# Shaping a minibinder for phosphopantetheine adenylyltransferase

The target was phosphopantetheine adenylyltransferase, an enzyme of coenzyme A biosynthesis, from an unclassified Hydrogenobaculum. The site spanned helices, strands and loops, mixing hydrophobic side chains with charged ones. The binder was a helical protein of 73 residues.

Target sequence: MSQVIYPGTFDPPHLGHLDIVKRASFIFDKVFIAIAKNPHKNPMFEADFRKNLFDKILKAENLKNVYVEIFDTTLVEYAKSKDIKLVIRGVRLFTDFEYELQISMSNYILGGIETLFMMPSQEHIHISSTIVRDLIRYKASLKGFVHPIIEKDVLLS

Starting binder: MKKEKLTREEYRKLFEEVMELGREIRKVDPGLAYVASFLFAPSLLYAWKNKEGAKVTRELMKEFKKILKEKKQ

Modelled complex:
Amino acid sequence: MSQVIYPGTFDPPHLGHLDIVKRASFIFDKVFIAIAKNPHKNPMFEADFRKNLFDKILKAENLKNVYVEIFDTTLVEYAKSKDIKLVIRGVRLFTDFEYELQISMSNYILGGIETLFMMPSQEHIHISSTIVRDLIRYKASLKGFVHPIIEKDVLLS
Amino acid sequence: MKKEKLTREEYRKLFEEVMELGREIRKVDPGLAYVASFLFAPSLLYAWKNKEGAKVTRELMKEFKKILKEKKQ
């Protein structure tokens, strides 16, 4: 049974993330969304809140083969704990290729982890976490950026 | 006009072929394998949307197979 990890901060989850998750759920028997508890930058939302947001989205979309977990280890250690050696990295047109190459090579060297790069469709390629967080900060409309089921949750917090 | 899409089985087969090619390239040239992975991301997205994307993906696979053959020499 094929399984994959989709790691990230997901701060908050947005439609670009969901685009990738939907395609991954179509390809793989199980998809593990792995939320990094302590990302490099201070997140806007706590990990438990980010997980709850994603759980709401998955329920609304009826994605039964997708699971959300929080990890506070290296990606390699988390992947070992799941006995999974394939991870998804989201890429966009101007993705920092050198950075993604370095991370992917390191993960392979350290844990035999293969990296699957996935691009969101053209309808969602403009969506970034930075843009979404700016919209939230200014209490602007999130329509077309995040799933409707979580719009009020992220604006009220 | 609706564009013809791959079935789930057809898409999974194409996906697995691309992943296997990537593993073969990595045995010879890991840097090239990551370049290939980046180039396959948009072609696999196109294949997700319709069969023309699958054709594009297979043509890209042919080009990388040529490069792989040259590097094994």
């Amino acid at each position: 049974m094929s399984q994959v990890i989709y790691p990230g901060t997901f701060d908050p989850p947005h439609l670009g993330h969901l685009d990738i998750v939907k395609r991954a759920s179509f390809i793989f028997d199980k998809v593990f969304i792995a939320i990094a508890k302590n990302p490099h930058k201070n997140p806007m939302f706590e990990a438990d809140f980010r997980k709850n947001l994603f759980d709401k989205i998955l329920k609304a979309e009826n994605l039964k083969n997708v699971y959300v977990e929080i990890f506070d280890t290296t990606l390699v250690e988390y992947a070992k704990s799941k006995d999974i050696k394939l991870v998804i990295r989201g890429v966009r047109l101007f993705t920092d290729f050198e950075y993604e190459l370095q991370i992917s090579m390191s993960n392979y060297i350290l844990g035999g982890i293969e990296t699957l790069f996935m691009m969101p469709s053209q309808e969602h390629i403009h969506i970034s976490s930075t843009i979404v967080r700016d919209l939230i900060r200014y209490k602007a409309s999130l329509k077309g950026f995040v799933h409707p089921i979580i719009e009020k949750d992220v604006l009220l917090s | 006009m609706k564009k013809e899409k791959l079935t789930r089985e057809e898409y999974r087969k194409l996906f697995e072929e691309v992943m296997e090619l990537g593993r073969e390239i990595r045995k010879v040239d890991p840097g090239l394998a990551y370049v290939a992975s980046f180039l396959f991301a948009p072609s696999l997205l196109y294949a997700w949307k319709n069969k023309e994307g699958a054709k594009v993906t297979r043509e890209l696979m042919k080009e990388f197979k040529k490069i792989l053959k040259e590097k094994k020499q």

The binder's first helix lay along the target's Phe26 to Asp29 and reached Glu114. Its second helix faced the target's Phe97, Met105 and the stretch from Phe117 to Ser121.

All structures and binding effects here are computational predictions, not lab measurements. Each candidate was built on the running best and compared with it.

## Candidate 1: S37N+P42G+L45E

The short version for S37N+P42G+L45E: much better predicted binding. Like the serine before it, binder Asn37 touched the target's Phe117, but it added hydrogen bonds to the backbone of Thr115 and Phe117. Gly42 gave up most of proline's contact with target Met119. Glu45 kept leucine's neighbors, the target's Arg23, Met119 and Ser121, now placing a negative charge near that arginine.

Elsewhere, binder Tyr11 gained contact with target Arg23, and binder Tyr34 with Phe97 and Phe117. No single change could claim the credit, and all three entered the running best.

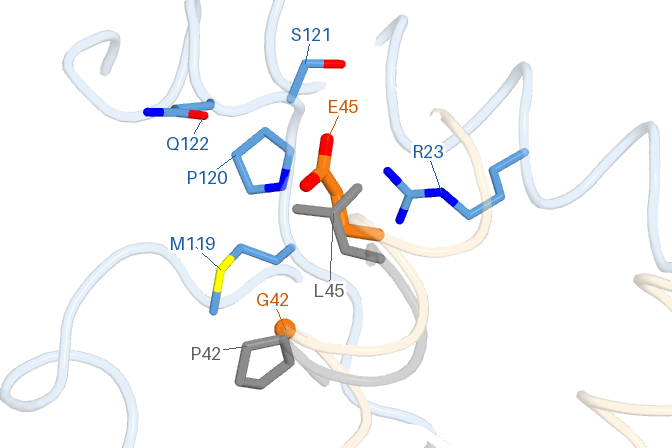
L45E and P42G near the target's Arg23 and Met119 to Gln122, with old side chains gray, new ones orange and target residues blue. Dashes in these pictures mark polar contacts in a single prediction; the discussion ignores those that don't recur across predictions.

## Candidate 2: R12K+M19Q

For the R12K+M19Q variant, predicted binding deteriorated. Binder Arg12 had formed a salt bridge with target Asp29 and a hydrogen bond to the backbone of Ile27. Lysine kept the charge but made neither, perhaps for want of arginine's broad, branched tip. Gln19 lost methionine's contact with target Leu86 and only grazed Leu116. Either loss could have mattered, and both changes were dropped.

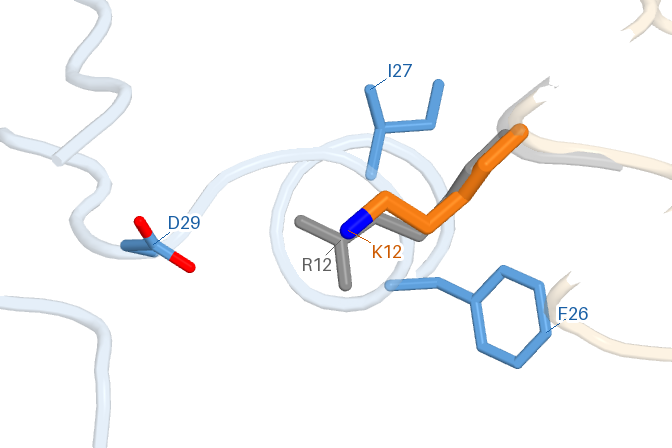
R12K beside the target's Phe26, Ile27 and Asp29.

## Candidate 3: Y11L+R23N+E45Y

Y11L+R23N+E45Y in the binder was expected to lower affinity sharply. Previously, binder Tyr11 had rested on the target's Arg23, Phe26 and Ile27, binder Arg23 had paired with Glu114, and Glu45 had sat beside target Arg23. The variant had no reliable bound structure, so its contacts could not explain the drop. It was discarded.

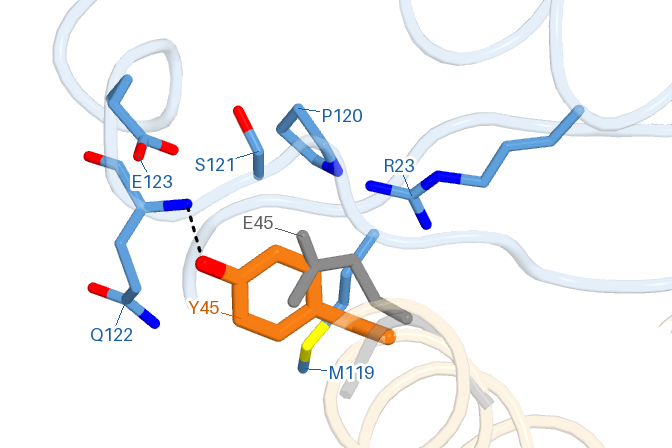
E45Y with the target's Arg23 and Met119 to Glu123.

## Candidate 4: E45R

Engineered into the running best, E45R greatly loosened modelled binding. Arginine kept glutamate's contacts and even added a hydrogen bond to the backbone of target Pro120, although binder Lys49 lost touch with Ser121. A plausible reading is that a positive charge beside the target's Arg23 cost more than the new bond repaid. Glu45 stayed.

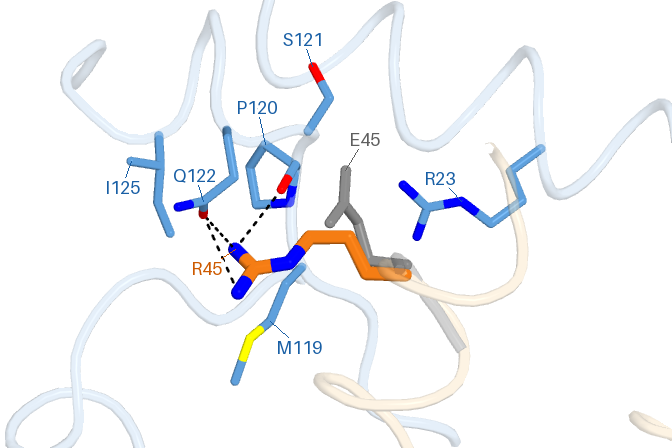
E45R among the target's Arg23, Met119 to Gln122 and Ile125.

## Candidate 5: M19L+E45A

Computed for M19L+E45A: weaker binding. Binder Leu19 left target Leu86 and merely brushed Glu114. Ala45 still touched Met119 but was too short to keep the target's Arg23 and Ser121. Farther off, binder Arg8 and Arg12 lost their backbone hydrogen bonds, and Arg12 its salt bridge, suggesting a shift of the first helix. Neither change was kept.

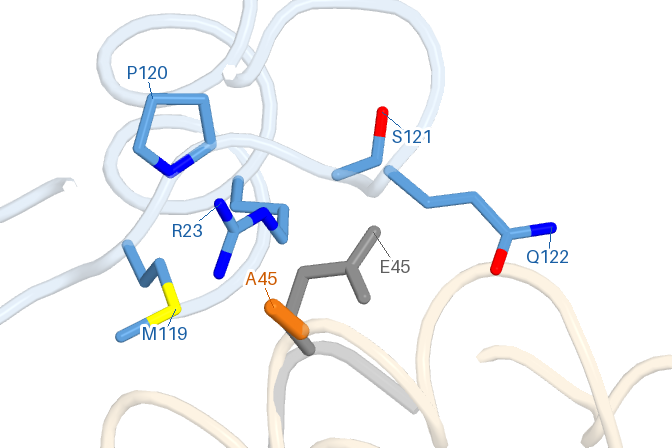
E45A facing the target's Arg23 and Met119 to Gln122.

## Candidate 6: F15Q+F38I

In predicted binding, F15Q+F38I made the binder far inferior to the running best. Binder Phe15 had covered the target's Ile27, Phe28 and Leu116, and polar glutamine let go of Phe28. Binder Phe38 had nestled against Val91, Phe94 and Phe97, whereas isoleucine traded those two rings for Phe117.

Binder Tyr34 also shifted away from the target's Ser104 and Met105, and Asn37 lost its bond to Thr115. Removing both aromatic rings probably left these greasy patches poorly filled. The pair was dropped.

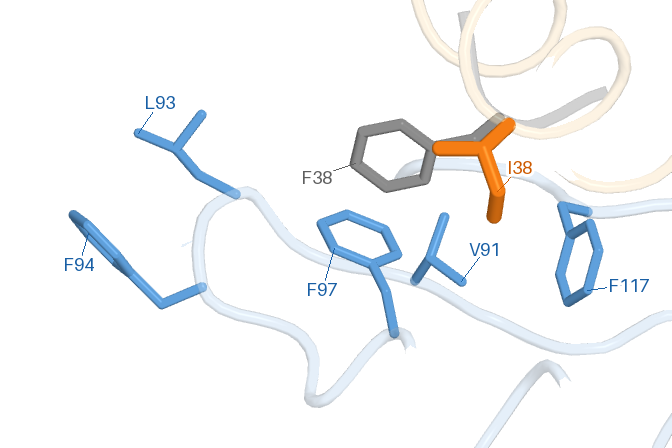
F38I amid the target's Val91, Leu93, Phe94, Phe97 and Phe117.

## Candidate 7: F15M

The short version for F15M: worse predicted binding. Methionine retained the target's Ile27, Phe28 and Leu116 and reached Met1 as well. However, binder Arg12 ceded its Asp29 salt bridge to Arg8, Tyr11 left target Phe26, and Asn37 lost its bond to Thr115. A rigid ring may seat the helix better than a flexible chain touching the same residues. Phe15 remained.

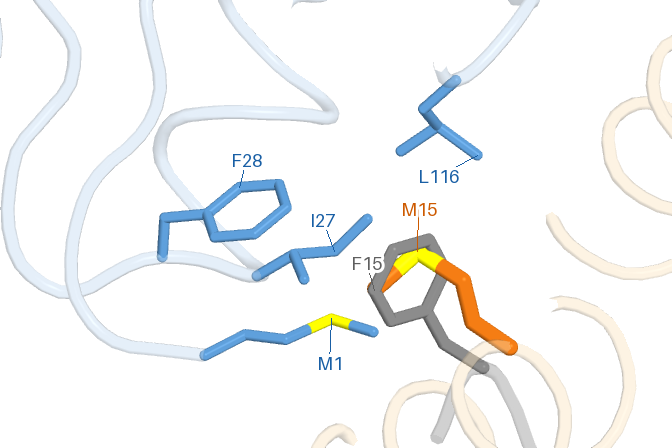
F15M against the target's Met1, Ile27, Phe28 and Leu116.

## Candidate 8: F15W+A41L+E45R

For the F15W+A41L+E45R variant, predicted binding deteriorated severely. No trustworthy complex emerged, leaving no new contacts to inspect. Tryptophan enlarged the ring at binder position 15, and leucine added bulk where Ala41 had fitted against the target's Phe117 and Met118. Crowding was possible, but E45R alone had already caused a large drop, so neither could be blamed separately. Nothing carried forward.

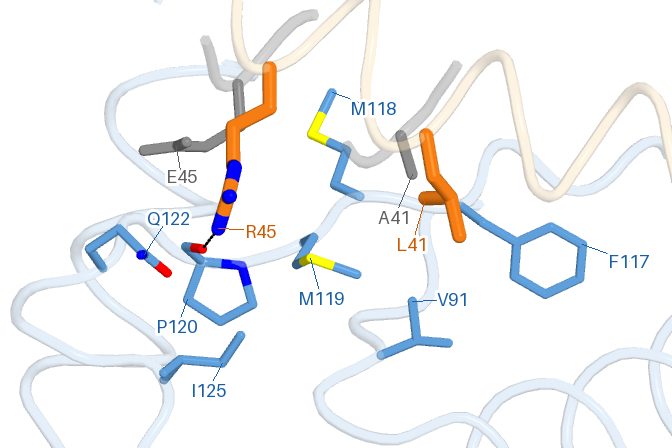
E45R and A41L near the target's Val91, Phe117 to Pro120, Gln122 and Ile125.

## Candidate 9: W48Y+K49E

W48Y+K49E in the binder was expected to raise affinity. Tyr48 lay on the target's Arg23 and Phe26, just as tryptophan had. Glu49 surrendered lysine's salt bridge with target Glu123 and hardly touched Ser121. These contacts did not explain the gain, though extra negative charge near the target's Arg23 might have helped. Both changes joined the running best.

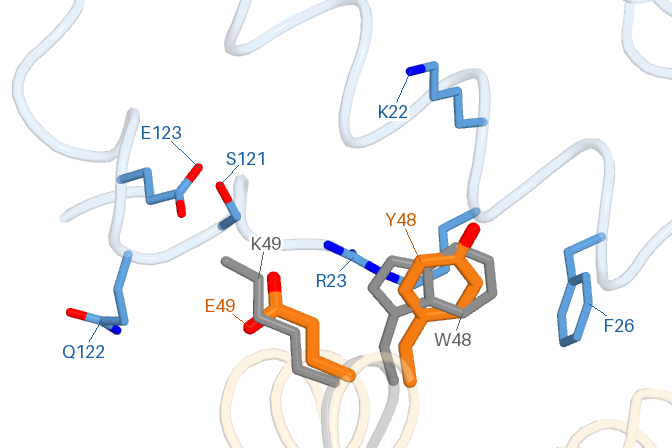
W48Y and K49E by the target's Lys22, Arg23, Phe26 and Ser121 to Glu123.

## Candidate 10: Y11W+R23H+E49T

Engineered into the running best, Y11W+R23H+E49T drastically loosened modelled binding. The changes put a larger ring against the target's Arg23, Phe26 and Ile27, replaced Glu114's salt-bridge partner with a mostly neutral histidine, and removed a charge at the binder's edge. Without a credible bound structure, the cause remained open. All were rejected.

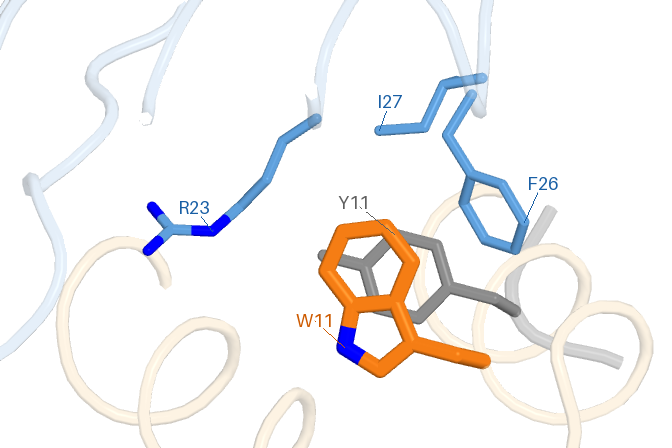
Y11W next to the target's Arg23, Phe26 and Ile27.

## Candidate 11: R8I+R23L+F38I

Computed for R8I+R23L+F38I: far weaker binding. Binder Arg8 had hydrogen-bonded to the backbone of target Phe26, binder Arg23 had paired with Glu114, and Phe38 had touched Val91, Leu93, Phe94, Phe97 and Met119. Aliphatic side chains can supply neither those polar bonds nor a broad ring. Again the binder could not be placed reliably, and the changes were dropped.

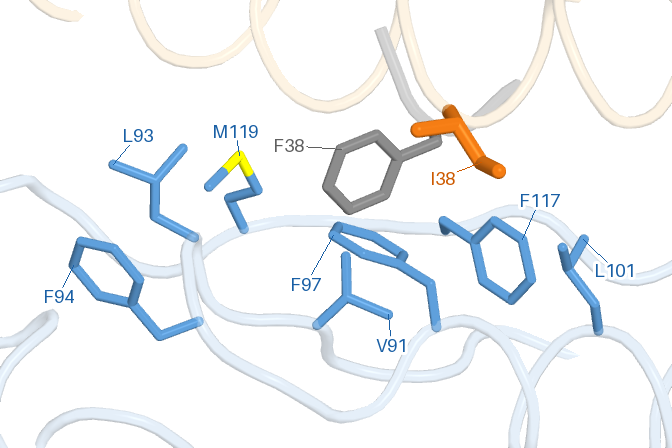
F38I surrounded by the target's Val91, Leu93, Phe94, Phe97, Leu101, Phe117 and Met119.

## Candidate 12: Y34L+E45A

In predicted binding, Y34L+E45A left the binder well below the running best. Leu34 kept the target's Leu101, Ser104 and Met105 but lost tyrosine's reach to Phe97 and Phe117. Ala45 gave up Pro120 and Ser121, touching Met119 and making a backbone hydrogen bond to target Arg23.

Binder Glu49 gained a salt bridge to that arginine, but Tyr11 slipped off it, and Phe38 left the target's Leu93 and Phe94. The lost packing presumably outweighed the new bonds. Neither change survived.

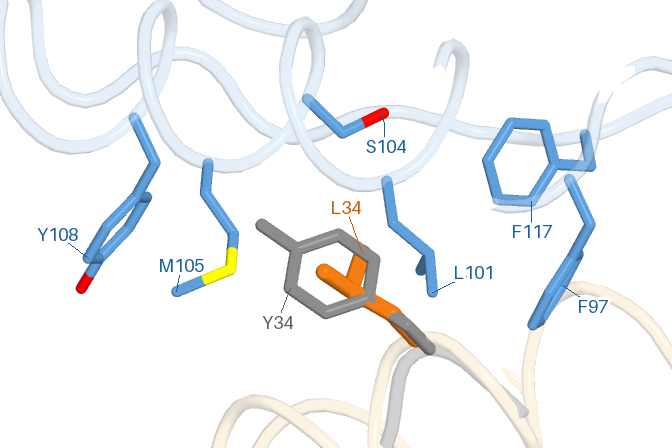
Y34L with the target's Phe97, Leu101, Ser104, Met105, Tyr108 and Phe117.

## Candidate 13: R23Q

The short version for R23Q: worse predicted binding. The binder's Arg23 had leaned on target Glu114 and formed a salt bridge with it, while the shorter, neutral glutamine scarcely reached it. Made alone, this change pointed to the value of that charge pair. The arginine stayed.

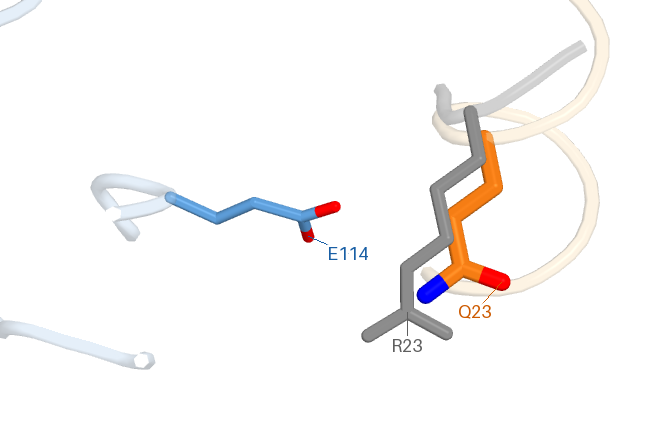
R23Q opposite the target's Glu114.

## Candidate 14: R12Y

For the R12Y variant, predicted binding deteriorated steeply. Tyrosine still touched target Ile27 but lost both the hydrogen bond to its backbone and the salt bridge to Asp29. Binder Tyr11 also parted from target Arg23. Together with the lysine candidate, this suggested that neither bulk nor charge alone could replace Arg12, which was retained.

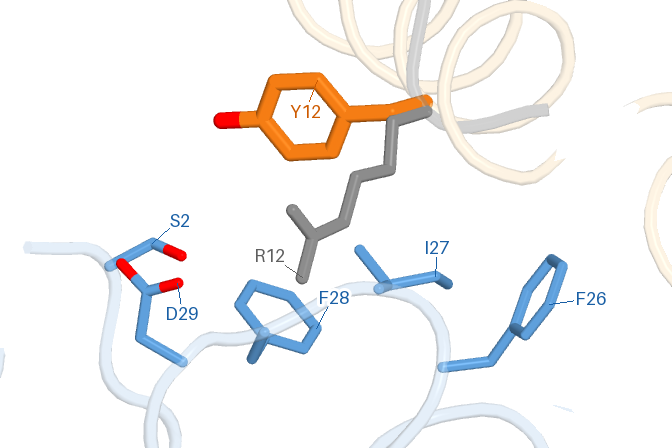
R12Y near the target's Ser2 and Phe26 to Asp29.

## Candidate 15: P30L

P30L in the binder was expected to raise affinity. Pro30, early in the second helix, had made no lasting contact with the target. Leucine reached the target's Met105 and Tyr108, and binder Arg26 gained packing against Glu114. The longer side chain probably covered hydrophobic surface that had gone unused. Leu30 entered the running best.

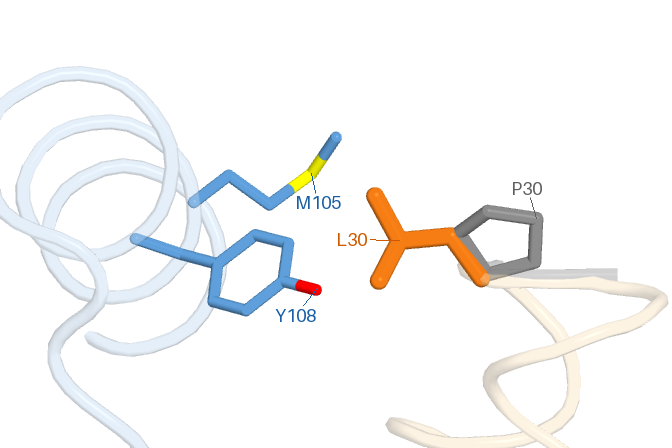
P30L beside the target's Met105 and Tyr108.

## Candidate 16: L60Q+M61I

Engineered into the running best, L60Q+M61I left modelled binding about the same. Both positions sat in the binder's third helix and made no steady contact with the target before or after, which likely explained the indifference. The changes were not adopted.

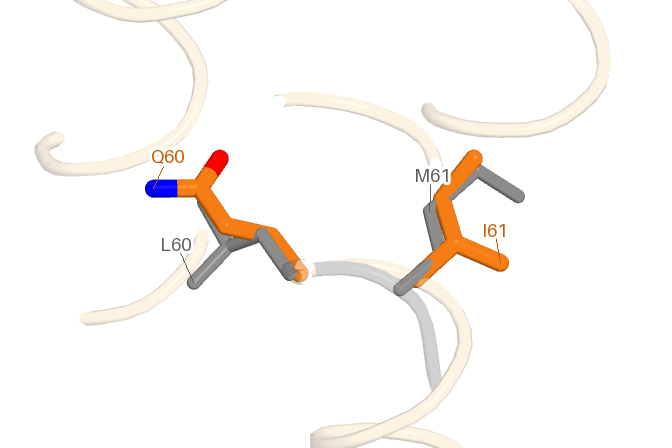
L60Q and M61I, with no target residue close enough to draw.

## The final design

Candidate 15 was the overall best, carrying P30L+S37N+P42G+L45E+W48Y+K49E. It had a confidently modelled interface and was predicted to bind far better than the starting design.

Final binder: MKKEKLTREEYRKLFEEVMELGREIRKVDLGLAYVANFLFAGSLEYAYENKEGAKVTRELMKEFKKILKEKKQ

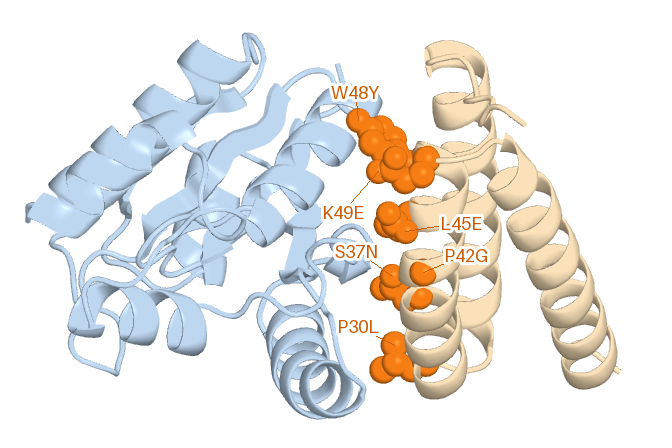
The final complex, with the target pale blue, the binder pale orange and side chains that differ from the start as orange spheres.

## What this target wants

On the binder's first helix, the predictions favored arginine at 12 for the target's Asp29 and Ile27 backbone, arginine at 23 for Glu114, and phenylalanine at 15 for Ile27, Phe28 and Leu116. Binder Arg8, Tyr11 and Arg26 supplied further contacts but were never changed alone.

On the second helix, they favored leucine at 30 against the target's Met105 and Tyr108, and glutamate at 45 near its Arg23. With evidence only from combined changes, they also favored aromatic rings at 34 and 38 around target Phe97, asparagine at 37 for backbone hydrogen bonds, small residues at 41 and 42, and Tyr48 with Glu49.

The predictions argued against a positive charge at binder position 45, neutral replacements for Arg12 or Arg23, and aliphatic or polar substitutes for the rings at 15, 34 and 38. They favored matching the target's charges and covering its hydrophobic patches over simply adding contacts.